# Redesigning a minibinder against an XRE family regulator

The target is an XRE family transcriptional regulator from Cellvibrionales, or possibly one domain of it.

Target sequence: MESPIPLPVERAIRKLGSDISLARRRRHITQASLAERMGASISTVQRMEKGDARIPIHFFARALHVFGEIQALEQLLDTASDEIGLTLMDENLPKRVRSKRGTPKAL

Starting design: SSFEEVLEAFKKLLIKLAKELLEKRKNGESYDVEEIRKKAKKRFGNSELWDQFEDAIENVAAAIKEGESVQDTMGVIDNSAEDILEELEAERQ

This is the structural model for those sequences.
Amino acid sequence: MESPIPLPVERAIRKLGSDISLARRRRHITQASLAERMGASISTVQRMEKGDARIPIHFFARALHVFGEIQALEQLLDTASDEIGLTLMDENLPKRVRSKRGTPKAL
Amino acid sequence: SSFEEVLEAFKKLLIKLAKELLEKRKNGESYDVEEIRKKAKKRFGNSELWDQFEDAIENVAAAIKEGESVQDTMGVIDNSAEDILEELEAERQ
């Protein structure tokens, strides 16, 4: 048995579902039409819009693709938009992450 | 009657009609999902909620035609009715 979903994760997924519902309605697309364009069942679309965490992520991606917004998913952790990445940007990015390292000596 | 009473009556009609069509589908009998719209329009076609009811009918007809299970089809009815109720409550606030 997997552990319970953390509340912040659950809230984020519910918000994503709600935002998909709003985006669909702004475009005047019915749930039945979205289901057809996604290759999904009506049940899947309705559960997705309610933020059901068991919905496979590719259905959320399919909805974004129908809306012409797939780039938003592709860019979530782009180096330019990742504040941790921007702060730690270094041409010497490690090939693997090591345990805490000491002060290196010059060679 | 109140919007809530009209919605409940519509939901009960959808459940009844969906179960009739799903039984025919189970038995290999011919059926026509457009009968849902025809019968609902006779009873609710003049309702202020008819546009929202048409959207729900479209969802249920698609679920039956695509072969969704009885349980999933009932879920589509429940979710569609809940969406209508939420829209009505938002308009009143």

The 93-residue binder docks through helix 3, helix 4 and the loop between them. Its E58 and N59 hydrogen-bond to target T30 and Q31, while N59, A62 and V76 gather around target I42. Binder E68 meets target S41 to S43, N79 and S80 hydrogen-bond to target Q46, and E82 and D83 form salt bridges with target K50.

All structures and binding outcomes here are computed predictions, not measurements. Each step changes the parent, the best design so far.

## Step 1: E66D and S80R

Problem: Binder E66 grazes target S41 and I42, and S80 hydrogen-bonds to target Q46. Do E66D and S80R help or hurt?

Solution: They hurt predicted binding badly, and no reliable pose emerges. Arginine may be too large for the serine's place, but the two changes cannot be separated.

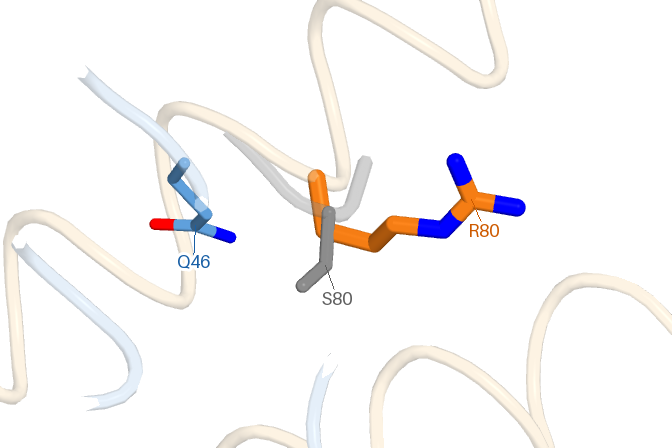
S80R near target Q46, with the old side chain gray, the new one orange and target residues blue. In every panel, a dashed line is a polar contact in that particular model; the description keeps to bonds found in a majority of the models.

## Step 2: E91R

Problem: Binder E91, on helix 4, has no lasting contact with the target. Is E91R predicted to be the better binder?

Solution: No, it is comparable. Arginine finds no partner either, which probably explains why the charge reversal matters little.

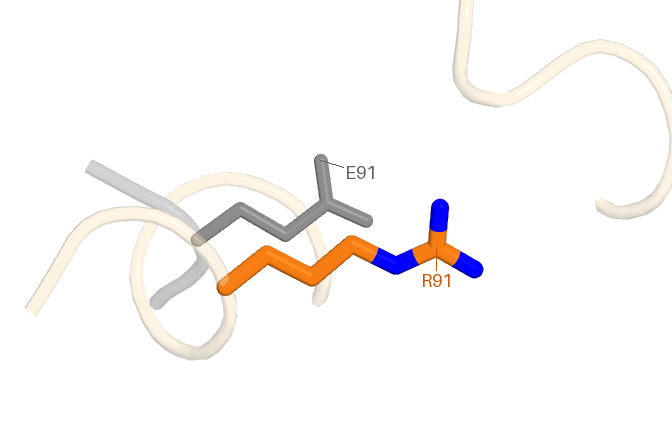
E91R, with no target residue near enough to draw.

## Step 3: D72Q and E82W

Problem: On binder helix 4, D72 brushes target S43 and R47, and E82 pairs with target K50. How would a binder carrying D72Q and E82W fare?

Solution: Likely on par with the parent. Q72 makes no stable contact and W82 only skims K50. The E82 salt bridge seems dispensable, perhaps because binder D83 also pairs with that lysine.

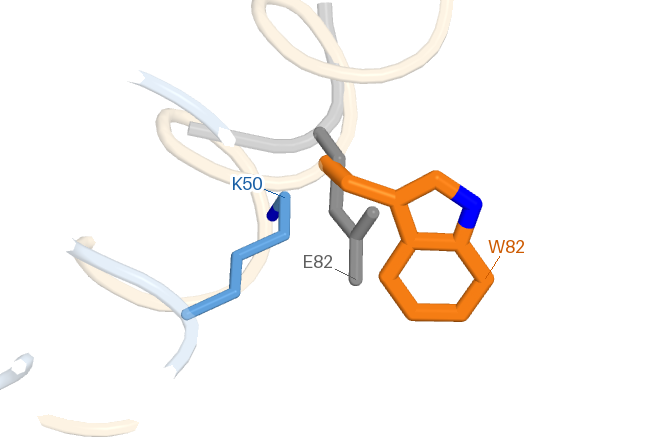
E82W beside target K50.

## Step 4: A62L

Problem: Binder A62, on helix 3, rests against target I42. Does A62L make the association less stable?

Solution: No, it is predicted to become more stable, and this variant becomes the parent. L62 packs against target A32, although binder E58 loses its hydrogen bond to T30. The larger nonpolar side chain probably covers surface that alanine cannot reach.

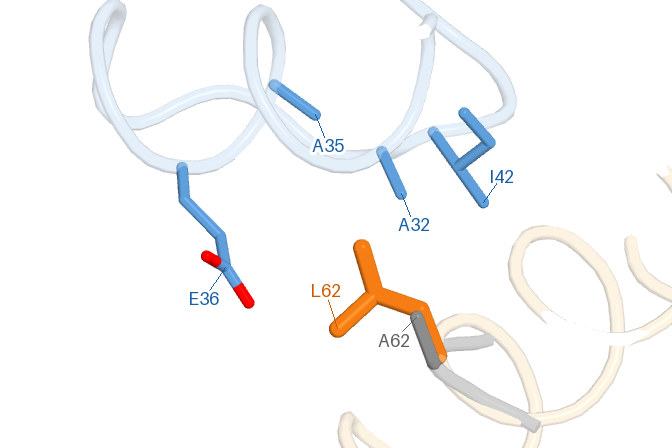
A62L among target A32, A35, E36 and I42.

## Step 5: D83Q

Problem: In the parent, D83 hydrogen-bonds to target Q31 and pairs with K50. Will D83Q let the binder engage more strongly?

Solution: No, about as strongly in the model, so D83 stays. Glutamine keeps the Q31 bond, and binder N79 gains one to K50, possibly offsetting the lost salt bridge.

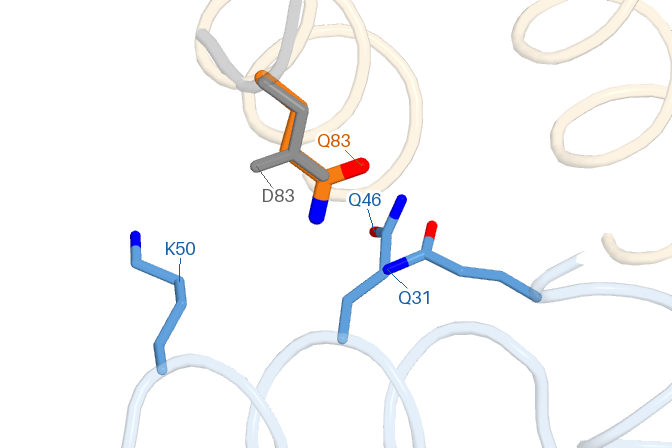
D83Q near target Q31, Q46 and K50.

## Step 6: E68P and N79E

Problem: Binder loop residue E68 lies against target S41 and hydrogen-bonds to S43 and the backbone of I42 and S43. Binder N79 leans on target Q46 and K50. Do E68P and N79E help or hurt?

Solution: They hurt predicted binding. E79 gains a salt bridge with K50, but P68 loses hold of the target. The missing loop bonds may outweigh the new charge pair, though neither change is tested alone.

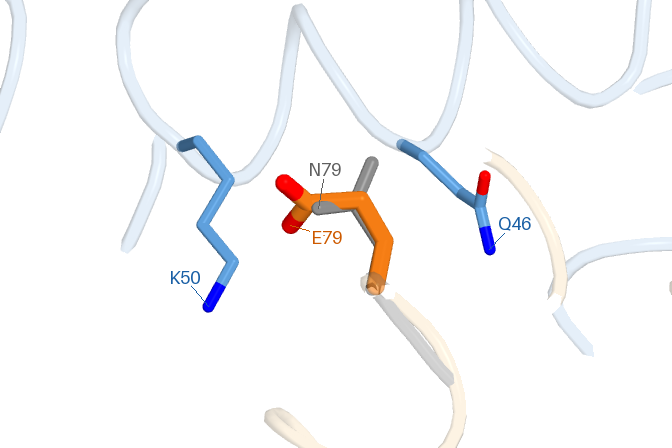
N79E beside target Q46 and K50.

## Step 7: S80R and D83E

Problem: Binder S80 hydrogen-bonds to target Q46, and D83 meets target Q31 and K50. Is the variant with S80R and D83E predicted to bind better?

Solution: No, far worse. R80 only grazes Q31 and Q46, while E83 pairs with target R25 and approaches the like-charged E49. S80R is shared with step 1, making its bulk a suspect, though it is never isolated.

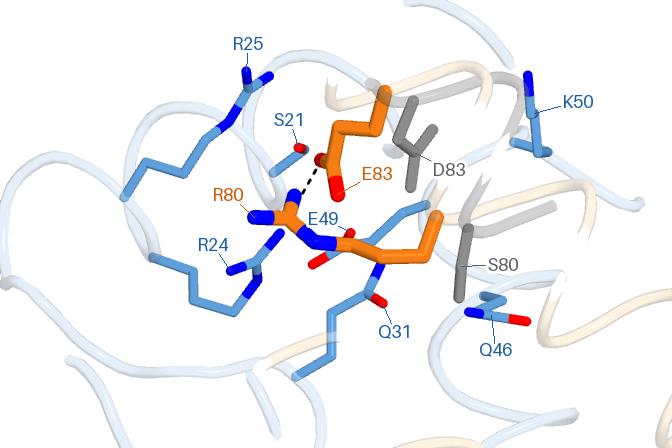
S80R and D83E near target R25, Q31, Q46, E49 and K50.

## Step 8: N59E and D72G

Problem: Binder N59 hydrogen-bonds to target Q31 and packs against I42, while D72 pairs with target R47 in this parent. How would a binder with N59E and D72G fare?

Solution: Likely far worse, with no dependable pose. The new charge at 59 could be responsible, as could a glycine that removes a salt bridge and may loosen helix 4.

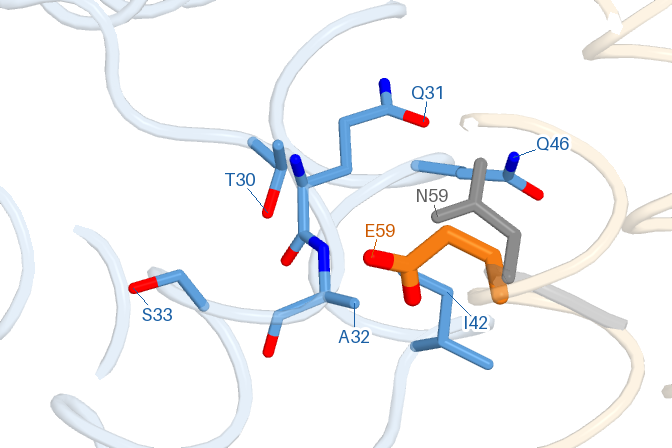
N59E, overlaid on the parent's pose, near target Q31, A32, I42 and Q46.

## Step 9: N59E

Problem: Binder N59, which meets target Q31 and I42, now changes alone. Does N59E make the association less stable?

Solution: Yes, far less stable in the prediction. The binder adopts a different pose, with E59 pairing with target R24 and R25 near the like-charged E49. This change suffices for a large loss, probably because a carboxylate fits poorly against I42 and cannot donate hydrogen bonds as an amide can.

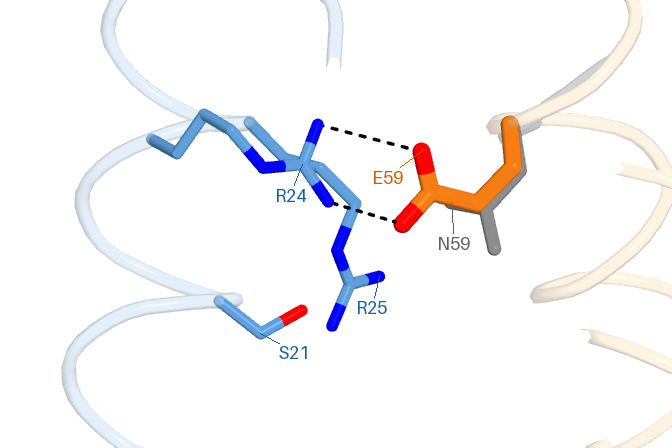
N59E, with parent and variant superimposed, near target S21, R24 and R25.

## Step 10: V76A

Problem: Binder V76, on helix 4, packs against target I42 and S43. Will V76A let the binder engage more strongly?

Solution: No, less strongly in the model. A76 makes a backbone hydrogen bond to target Q46, but the packing disappears. Alanine is probably too small to fill the space.

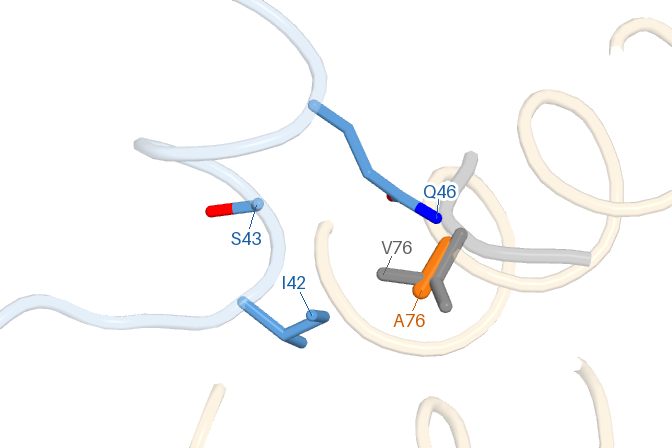
V76A beside target I42, S43 and Q46.

## Step 11: E68D

Problem: Binder E68 touches target S41 and hydrogen-bonds to I42 and S43. Does E68D help or hurt?

Solution: It hurts predicted binding. D68 merely brushes I42. Aspartate keeps the charge but is a carbon shorter, apparently leaving those bonds out of reach with nothing adequate to replace them.

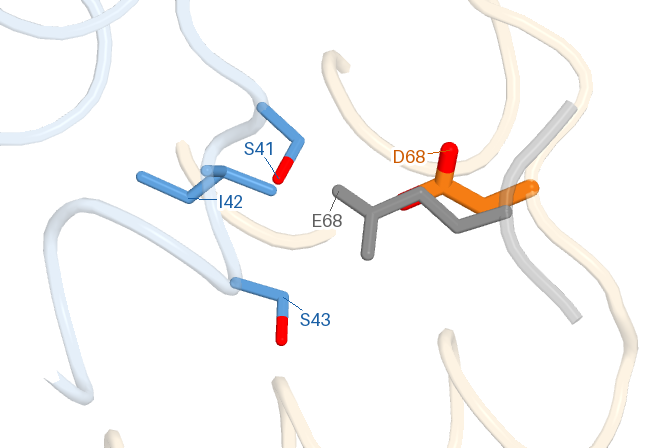
E68D near target S41, I42 and S43.

## Step 12: V76L

Problem: Binder V76 sits against target I42 and S43. Is V76L predicted to be the better binder?

Solution: No, far worse, and the model finds no convincing pose. With alanine also unfavorable, this looks like a snug site that valine fills and leucine overcrowds.

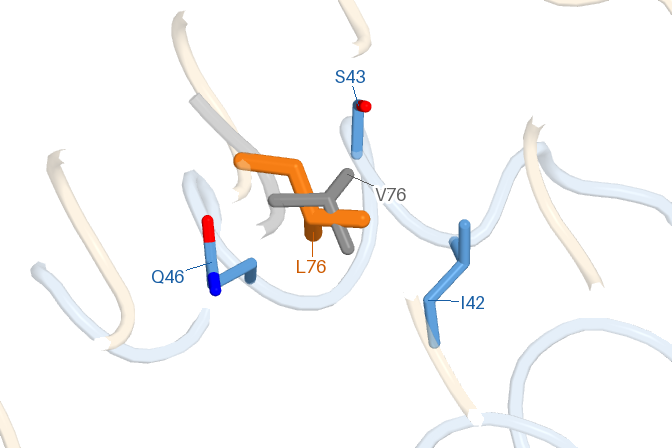
V76L beside target I42, S43 and Q46.

## Step 13: D55G and E68Q

Problem: Binder D55, on helix 3, skims target T30, and E68 grips target S41 to S43. How would a binder carrying D55G and E68Q fare?

Solution: Likely worse than the parent. G55 makes no lasting contact, and Q68 keeps the hydrogen bond to S43 but loses those to the backbone. That loss may matter, as may placing a flexible glycine in a helix.

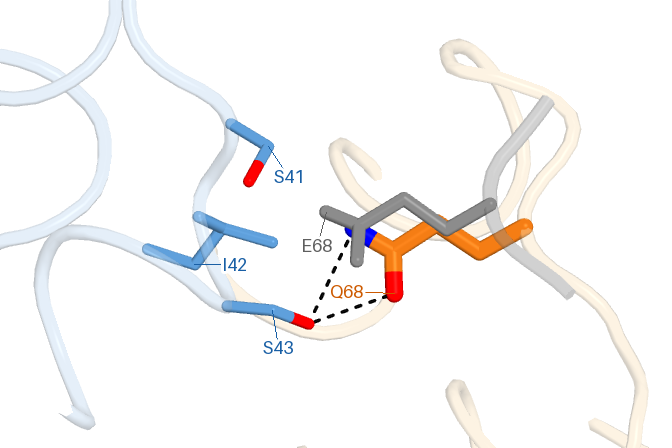
E68Q near target S41, I42 and S43.

## Step 14: N59H and E87M

Problem: Binder N59 hydrogen-bonds to target Q31 and touches I42, while E87 has no regular target partner. Do N59H and E87M make the association less stable?

Solution: Yes, the predicted loss is large. H59 packs against Q31 and I42 without the hydrogen bond, and binder V76 loses I42. Since M87 stays off the interface, the bulkier ring is the likelier cause.

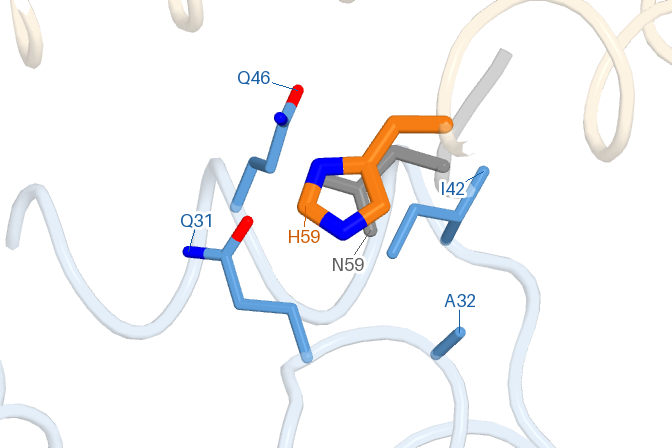
N59H among target Q31, A32, I42 and Q46.

## Step 15: N59S and L62K

Problem: On binder helix 3, N59 meets target Q31 and I42, and L62 packs against target A32. Will N59S and L62K let the binder engage more strongly?

Solution: No, far less strongly in the model. S59 touches I42 but misses Q31, and K62 lies along A32, E36 and I42. Either the lost hydrogen bond or a charge on this largely nonpolar patch could explain it.

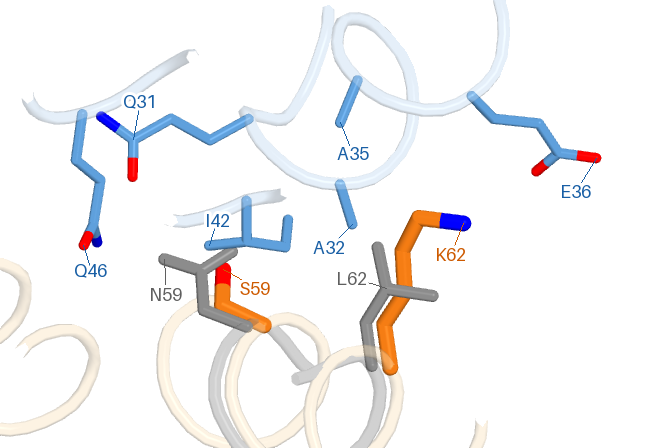
N59S and L62K near target Q31, A32, E36 and I42.

## Step 16: D83E and E86Y

Problem: Binder D83 and E86 both pair with target K50, and D83 also hydrogen-bonds to Q31. Do D83E and E86Y help or hurt?

Solution: Neither, by prediction. E83 switches to target R24 and R25, near the like-charged E49, and Y86 brushes R25. The new salt bridges may replace the old. D83E being tolerated here adds to the suspicion of S80R in step 7.

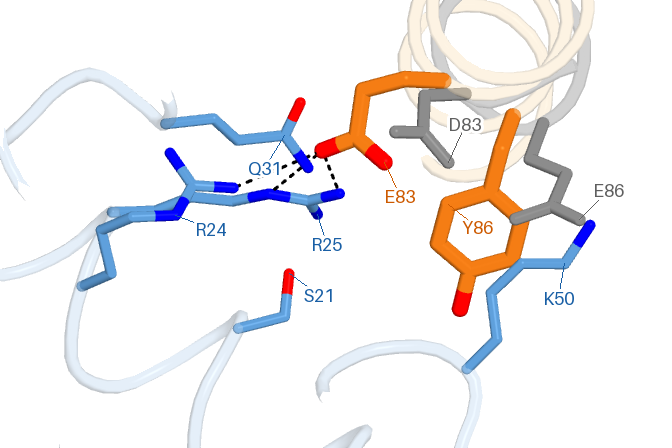
D83E and E86Y near target R24, R25, Q31 and K50.

## Step 17: E66Q and E68L

Problem: Binder E66, on helix 3, has no persistent contact in this parent, while E68 holds target S41 to S43. Is the variant with E66Q and E68L predicted to bind better?

Solution: Yes, and it becomes the parent. Q66 packs against S41 and hydrogen-bonds to the backbone of target A40 and I42, while L68 only skims the site. Glutamine, able to both donate and accept hydrogen bonds, plausibly takes over the anchoring role of E68, though neither change is isolated.

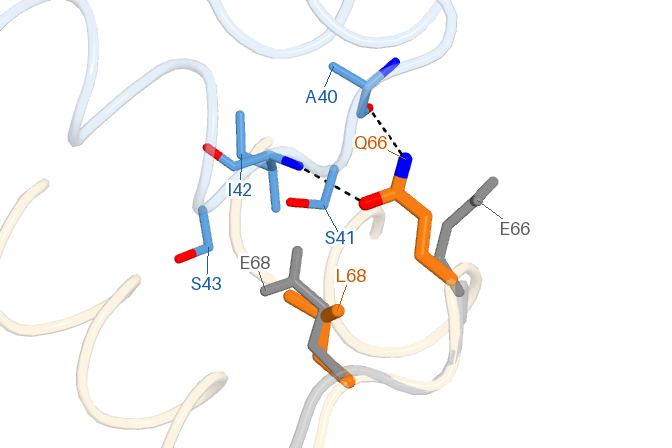
E66Q and E68L near target A40, S41, I42 and S43.

## The resulting design

The best design carries A62L, E66Q and E68L. It is predicted to bind far better than the start, with a confidently modelled interface.

Final sequence: SSFEEVLEAFKKLLIKLAKELLEKRKNGESYDVEEIRKKAKKRFGNSELWDQFEDAIENVALAIKQGLSVQDTMGVIDNSAEDILEELEAERQ

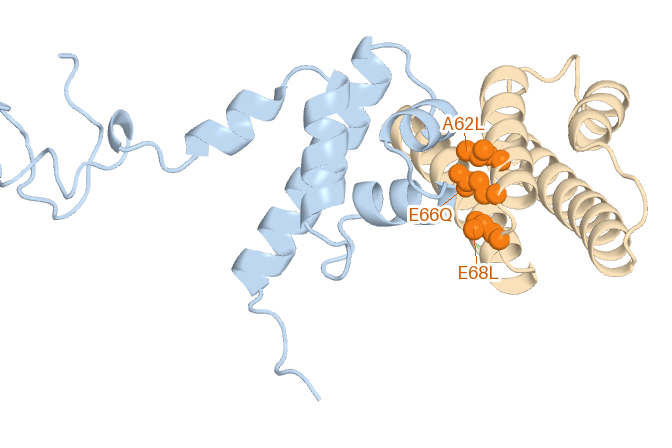
The final complex, with the target pale blue, the binder pale orange and the changed side chains as orange spheres.

## What this target wants

The predictions favor well-fitted packing around target I42. Leucine at binder position 62 spans A32, E36 and I42 in the final model. At 76, valine is preferred over both smaller alanine and longer leucine.

They also favor precise polar contacts. Asparagine at 59 hydrogen-bonds to target Q31, and every variant replacing it fares far worse. The target backbone around A40 to S43 appears to need a partner, either glutamate at 68 or, better, glutamine at 66 alongside leucine at 68. Binder N79 and the small S80 bond to target Q46, while E58 meets T30 and A32.

Salt bridges from binder 82 and 83 to target K50 look more forgiving, since either can go with little predicted effect. The models argue against a negative charge at 59, resizing 76, removing E68 without another anchor and, less certainly, arginine at 80.